A binder for this site on the E3 ubiquitin-protein ligase RBBP6 faces a mixed surface. Nonpolar side chains lie among charged and polar groups, and covering the former risks cutting the latter off from water.

The target sequence is: GPLGSEDDPIPDELLCLICKDIMTDAVVIPCCGNSYCDECIRTALLESDEHTCPTCHQNDVSPDALIANKFLRQAVNNFKNETGYTKRLRKQ

The starting binder, an 85-residue minibinder, is: NNPLIAIAKIIAAYVADSEEEYKKLLNEVRSKSEEEALEFLREKFKEIEDEEDREEFIKALEYMAKNMKGEAKENAKKLLKLISQ

Predicted structure:
């Protein structure tokens, strides 16, 4: 059938820096203001002994400090609605 | 290197309605002196109309002031002082 998702590049601002796919439940980390999928950044912080931000390397960043990124969540929804994009099955 | 960029990114998560607005907010913070950027962000805080969002932003600043290091910590303290006035 008609496919709108394969050739619609995801804008860089909607990509999670961890999974490299469109953000799911986007959150902002307070140490540097970068955004990620909620689950991706929670996993990265909890797997680190010192709860280290994977981008700016600040320690002691609690998952409880993550903030919903309402702007990016809406932007992702708009992109999905306009292009039909579905997130790939990259998590194993 | 503007010490308020992390805070600007956090507040943009609440107030920006488009990628253009998001980038504009960050660029305004980058173009301002520290004092001007702090006042700009205080004004952006006032644009957060939802009480829960305001409380979450304040909690984020309090977390930064308590637990972060360097300029992120100092900037969070300064902004908390401004918005409490």

All structures and outcomes here are computed, and none comes from an experiment. Each candidate edits the binder and is compared with the reference, the best design up to that point.

If I introduce Asp17→Lys/Tyr22→Arg, does predicted binding go down? Loop residue Asp17 grazes the target's Phe71, and Tyr22 in helix 2 packs against it. No, it goes up, and this candidate becomes the reference. Lys17 still only grazes the ring, while Arg22 packs on it. A cation can pair well with an aromatic face, but this comparison cannot separate the edits.

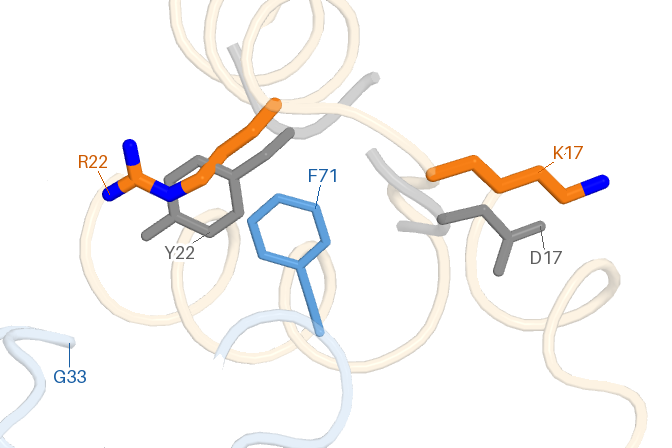
Asp17→Lys/Tyr22→Arg near target Gly33 and Phe71, with old side chains gray, new ones orange and target residues blue. The close-ups each come from a single predicted structure, whose polar contacts are dashed; the text follows the consensus of the predictions, so the two can differ.

Should I expect Tyr14→Glu/Asp53→Leu to leave binding intact? Tyr14 in helix 1 rests on the target's Ile67, and Asp53 in helix 4 forms a salt bridge with its Lys70. No, the prediction is far worse. Glu14 merely brushes target residues 67 to 70, and Leu53 touches Lys70 without pairing with its charge. Either loss could contribute.

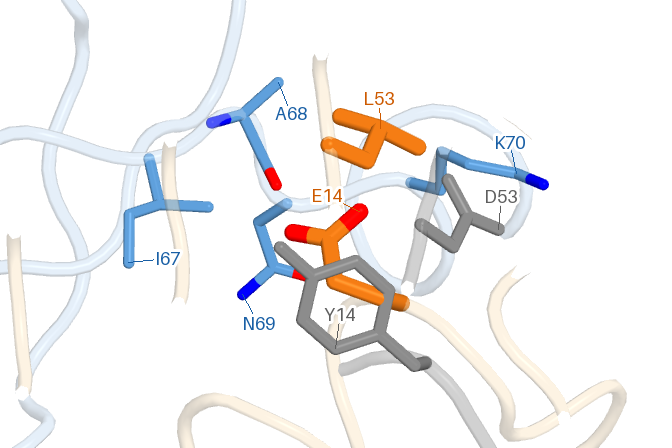
Tyr14→Glu/Asp53→Leu beside target Ile67, Ala68, Asn69 and Lys70.

Is Ala13→Leu/Glu19→Arg an improvement on the reference? Ala13 in helix 1 packs on the target's Asn69 and hydrogen-bonds, backbone to backbone, with its Phe71; Glu19 in helix 2 lies against the target's like-charged Glu13. No, it is predicted to bind worse. Arg19 gains a salt bridge to Glu13 and Leu13 reaches target Val28, but the backbone bond disappears, as does packing by the binder's Tyr14 and Asp53. Leucine may be too bulky for so close an approach.

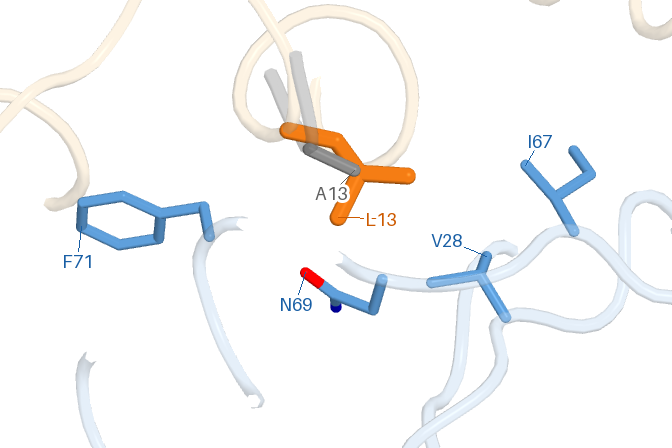
Ala13→Leu with target Val28, Ile67, Asn69 and Phe71.

Is Lys9→Val a stronger binder or a weaker one? Lys9 in helix 1 packs on the target's Gly33 and hydrogen-bonds to its Asn34. A weaker one, by prediction. Valine keeps Gly33 and adds target Val28, but that packing apparently cannot replace the hydrogen bond.

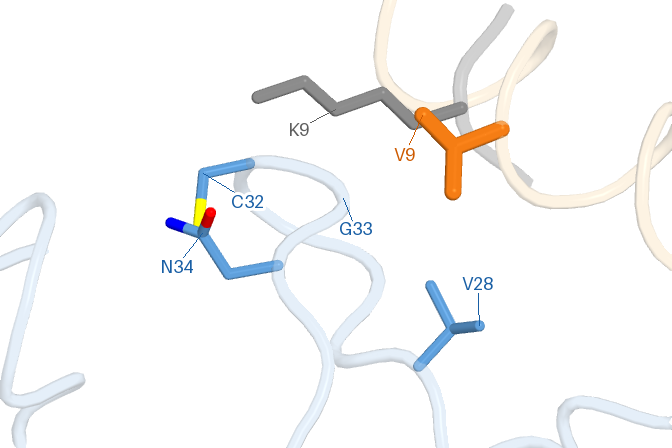
Lys9→Val with target Val28, Cys32, Gly33 and Asn34.

Would Lys9→Gly, at that same contact with target Gly33 and Asn34, be a step backward? Yes, predicted binding worsens greatly. The binder cannot be placed reliably, so its new contacts are unknown. Glycine offers neither a polar tip nor valine's packing, and may also loosen the helix.

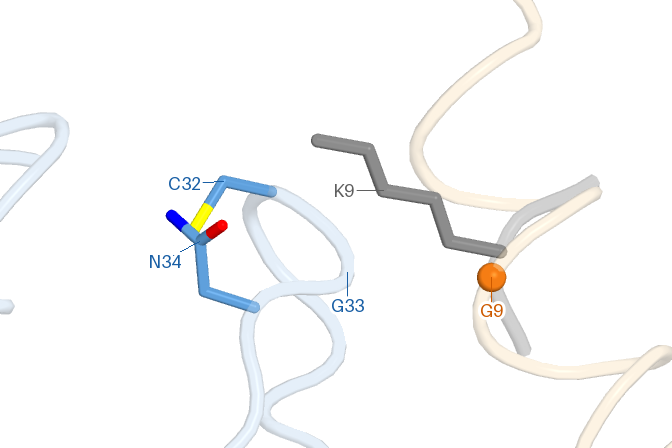
Lys9→Gly near target Cys32, Gly33 and Asn34.

If I introduce Ala16→Val/Glu19→Gly, does predicted binding fall? Loop residue Ala16 skims the target's Phe71, and Glu19 sits against its Glu13. Yes, it drops. Val16 now packs on Phe71, while Gly19 hardly touches the target. Relieving the repulsion may not pay for the lost side chain, though valine could also be responsible.

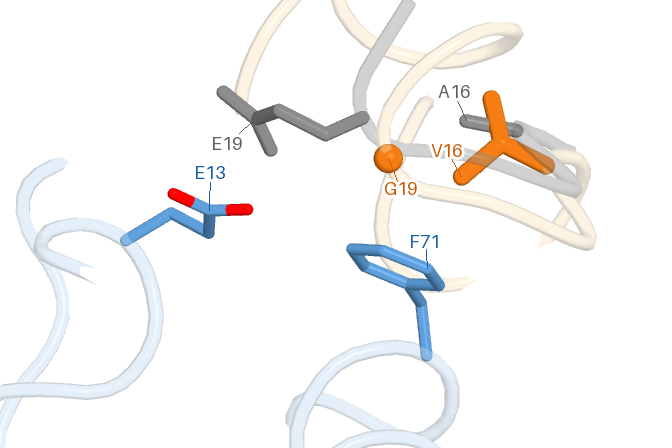
Ala16→Val/Glu19→Gly beside target Glu13 and Phe71.

Should I expect Glu19→Leu, replacing that same acid beside target Glu13, to change binding? Yes, the prediction is far better, and this becomes the reference. Leu19 packs on the target's Pro11, Glu13, Leu14 and Phe71, although binder Tyr14 and Ala60 ease away from target Ile67. Leucine probably helps twice, removing repulsion and covering a largely nonpolar patch.

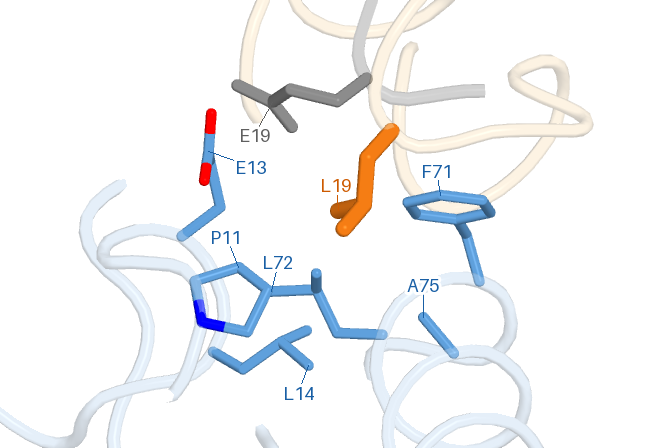
Glu19→Leu among target Pro11, Glu13, Leu14, Phe71, Leu72 and Ala75.

Suppose I claim that Ala60→Asp/Tyr63→Arg improves binding: would you agree? In helix 4, Ala60 grazes the target's Ile67, and Tyr63 packs on its Pro30 and Ala65. Disagree; it is predicted to bind far worse. In a shifted pose, the new aspartate presses on Ile67 and Arg63 only brushes target Asp64 and Ile67. Putting charges against nonpolar surface likely outweighs the contacts gained elsewhere, including a salt bridge.

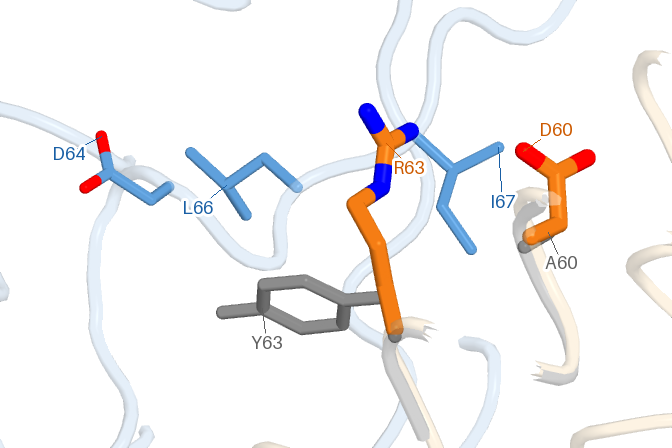
Ala60→Asp/Tyr63→Arg near target Asp64, Leu66 and Ile67, with the old binder laid onto the new pose.

Does Ile10→Glu/Ala13→Gly make a stronger binder or a weaker one? Ile10 in helix 1 packs on the target's Pro30, while Ala13 meets its Asn69 and bonds to the Phe71 backbone. A much weaker one, the prediction says. Glu10 lies against target Val28 instead, and Gly13 loses both its packing and the backbone bond. A poorly solvated charge and a more flexible helix are both plausible causes.

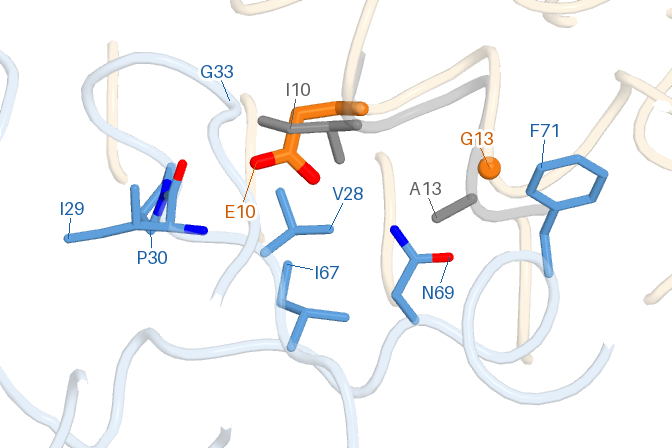
Ile10→Glu/Ala13→Gly with target Val28, Ile29, Pro30, Gly33, Ile67, Asn69 and Phe71.

Would Ala6→Pro set the binder back? Ala6, early in helix 1, packs on the target's Cys32. No, predicted binding roughly stands still, and the reference stays. Proline keeps that contact; it is compact, and often tolerated near the start of a helix.

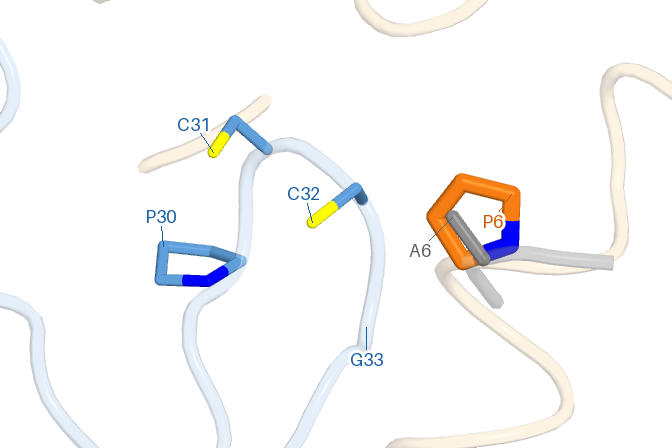
Ala6→Pro beside target Pro30, Cys31, Cys32 and Gly33.

If I introduce Tyr63→Trp, replacing the ring on target Pro30 and Ala65, does predicted binding go down? No, it rises, and this candidate becomes the reference. Trp63 keeps both contacts and adds the target's Cys31 and Val61. The broader ring probably covers this nonpolar surface more fully.

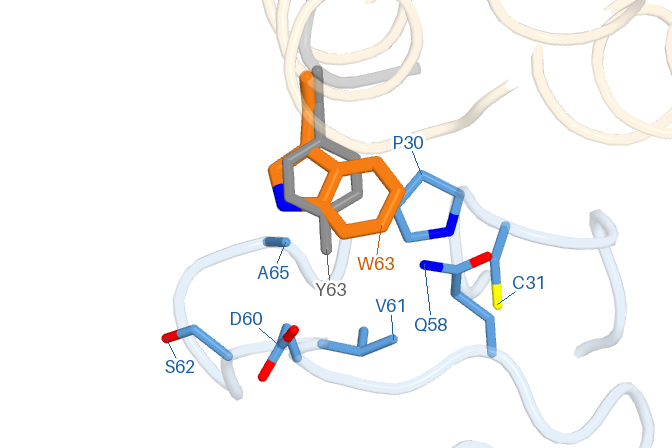
Tyr63→Trp with target Pro30, Cys31, Gln58, Asp60, Val61, Ser62 and Ala65.

Should I expect Ile10→Arg/Ser18→Gln to preserve binding or alter it? Ile10 rests on the target's Pro30, and loop residue Ser18 skims its Phe71. Alter it, with a far worse prediction. Arg10 packs on target Val28 and Pro30, while Gln18 stays peripheral. A charge between nonpolar residues is the likelier cause, though it is not isolated here.

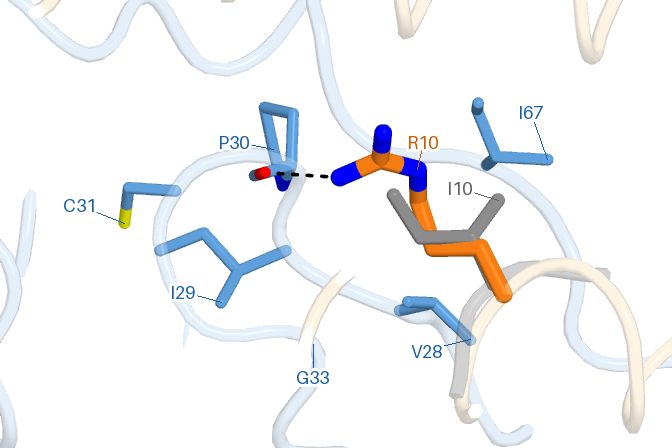
Ile10→Arg with target Val28, Ile29, Pro30, Cys31, Gly33 and Ile67.

Would you agree that Lys23→Glu binds better than the reference? Lys23 in helix 2 has only a glancing contact with the target's Glu13. Disagree; the predictions are about equal, so the edit is not kept. Glu23 brings like charges close, but water may screen them at this edge.

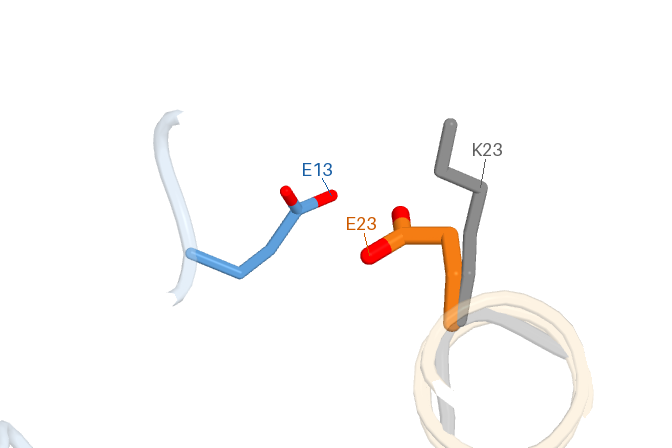
Lys23→Glu near target Glu13.

Which describes Ala12→Leu/Ala60→Tyr, stronger or weaker? Ala12 grazes the target's Phe71, and Ala60 currently packs on its Ile67. Neither; predicted binding is equivalent, and the reference stands. Leu12 stays marginal, while Tyr60 packs on target Pro30 and Ile67 and hydrogen-bonds to the Pro30 backbone. Binder Ile10 trades Pro30 for Val28 and Ile67, and binder Asp53 stops packing on Lys70, so gains and losses may cancel.

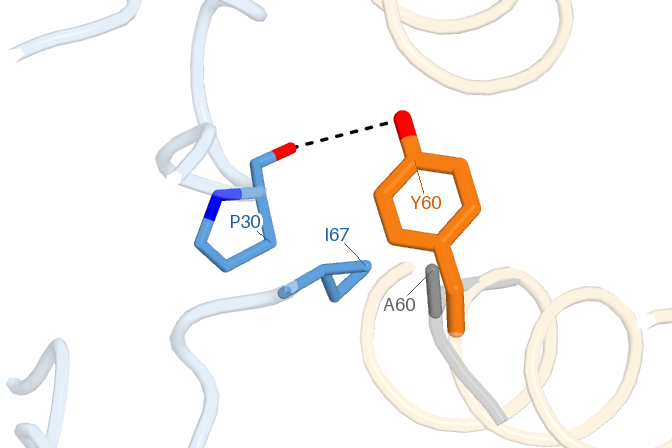
Ala60→Tyr beside target Pro30 and Ile67.

Would Ala6→Met, at the contact with target Cys32, be a step backward? Yes, predicted binding worsens. Methionine still packs on Cys32, but the binder's Lys9 loses its hydrogen bond to target Asn34. A long side chain may nudge the helix where compact alanine and proline do not.

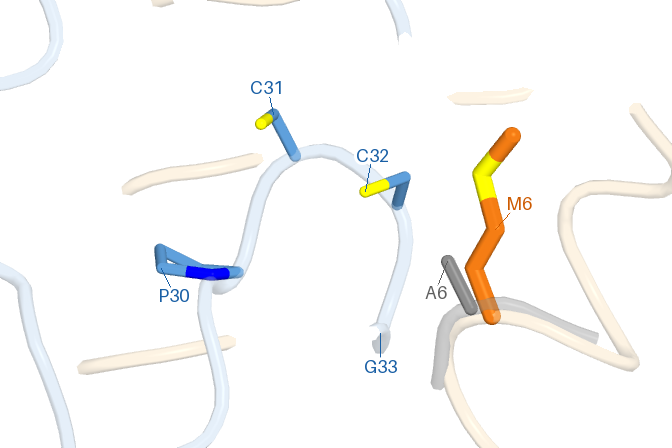
Ala6→Met beside target Pro30, Cys31, Cys32 and Gly33.

If I introduce Lys17→Asp, restoring the original residue at a grazing contact with target Phe71, does predicted binding drop? No, it holds about steady, and the reference keeps lysine. Aspartate touches the ring just as lightly. This suggests that Arg22 supplied the first candidate's gain, although the surrounding design has since changed.

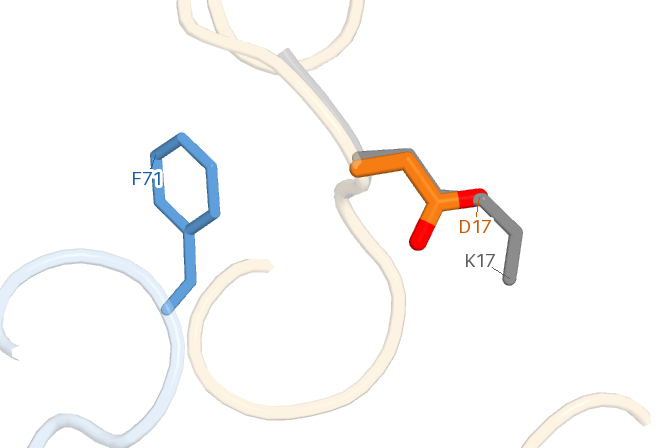
Lys17→Asp near target Phe71.

Should I expect Met68→Tyr to leave binding intact? Loop residue Met68 packs on the target's Cys31 and Gln58. No, the prediction is far worse. Tyr68 packs on Cys31 and hydrogen-bonds to its backbone, but Gln58 is lost, as is binder Asp53's packing on target Lys70. A rigid ring may fit less well than flexible methionine.

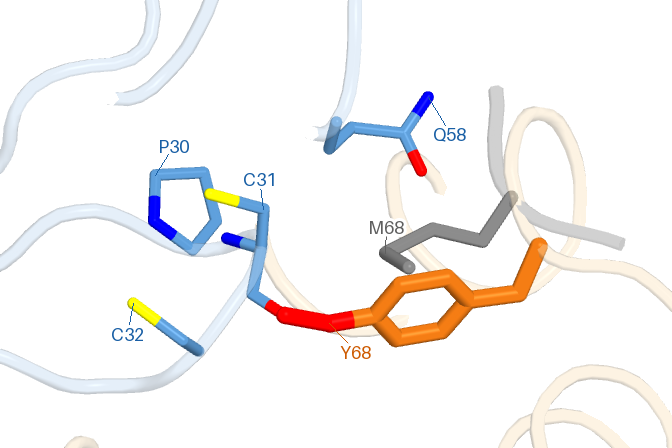
Met68→Tyr with target Pro30, Cys31, Cys32 and Gln58.

Is it fair to claim that Ile10→Gly, replacing the side chain on target Pro30, improves on the reference? No, it is predicted to bind far worse. Gly10 scarcely reaches target Val28, and new contacts by binder Ala13 and Tyr14 do not compensate. Together with the glutamate and arginine candidates, this suggests that position 10 needs nonpolar bulk.

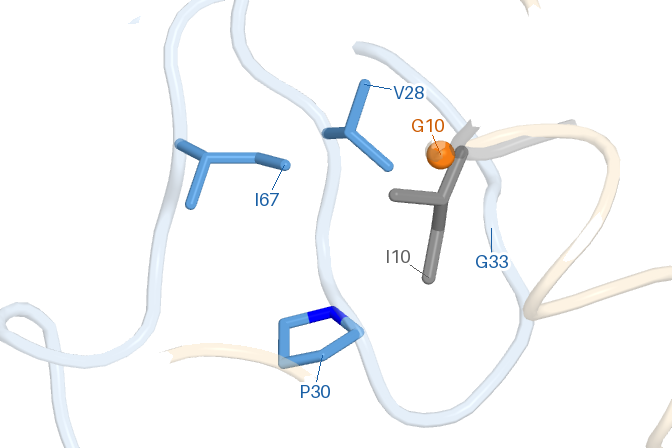
Ile10→Gly with target Val28, Pro30, Gly33 and Ile67.

The best design carries Asp17→Lys/Glu19→Leu/Tyr22→Arg/Tyr63→Trp. It is predicted to bind far better than the starting binder, with a confidently modelled interface.

Its sequence is: NNPLIAIAKIIAAYVAKSLEERKKLLNEVRSKSEEEALEFLREKFKEIEDEEDREEFIKALEWMAKNMKGEAKENAKKLLKLISQ

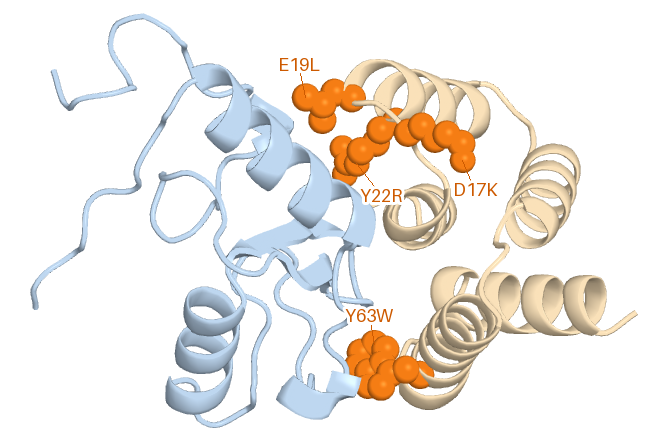
The final complex, with the target pale blue, the binder pale orange and side chains that differ from the start as orange spheres.

The predictions favor a binder that covers two nonpolar patches. Around the target's Pro30, they favor isoleucine at binder position 10, a broad aromatic ring at 63 and flexible methionine at 68. Around the target's Pro11 and Phe71, they favor leucine at binder position 19 and probably arginine at 22.

They also favor keeping the polar links: binder Lys9 to target Asn34, the backbone of binder Ala13 to target Phe71 and, less certainly, binder Asp53 to target Lys70. Binder positions 6 and 13 appear to suit compact residues, while 17 and 23 tolerate either charge. The choices to avoid are glycine at helical contacts, charges against the Pro30 patch, an acid at position 19, and added bulk that costs an existing hydrogen bond.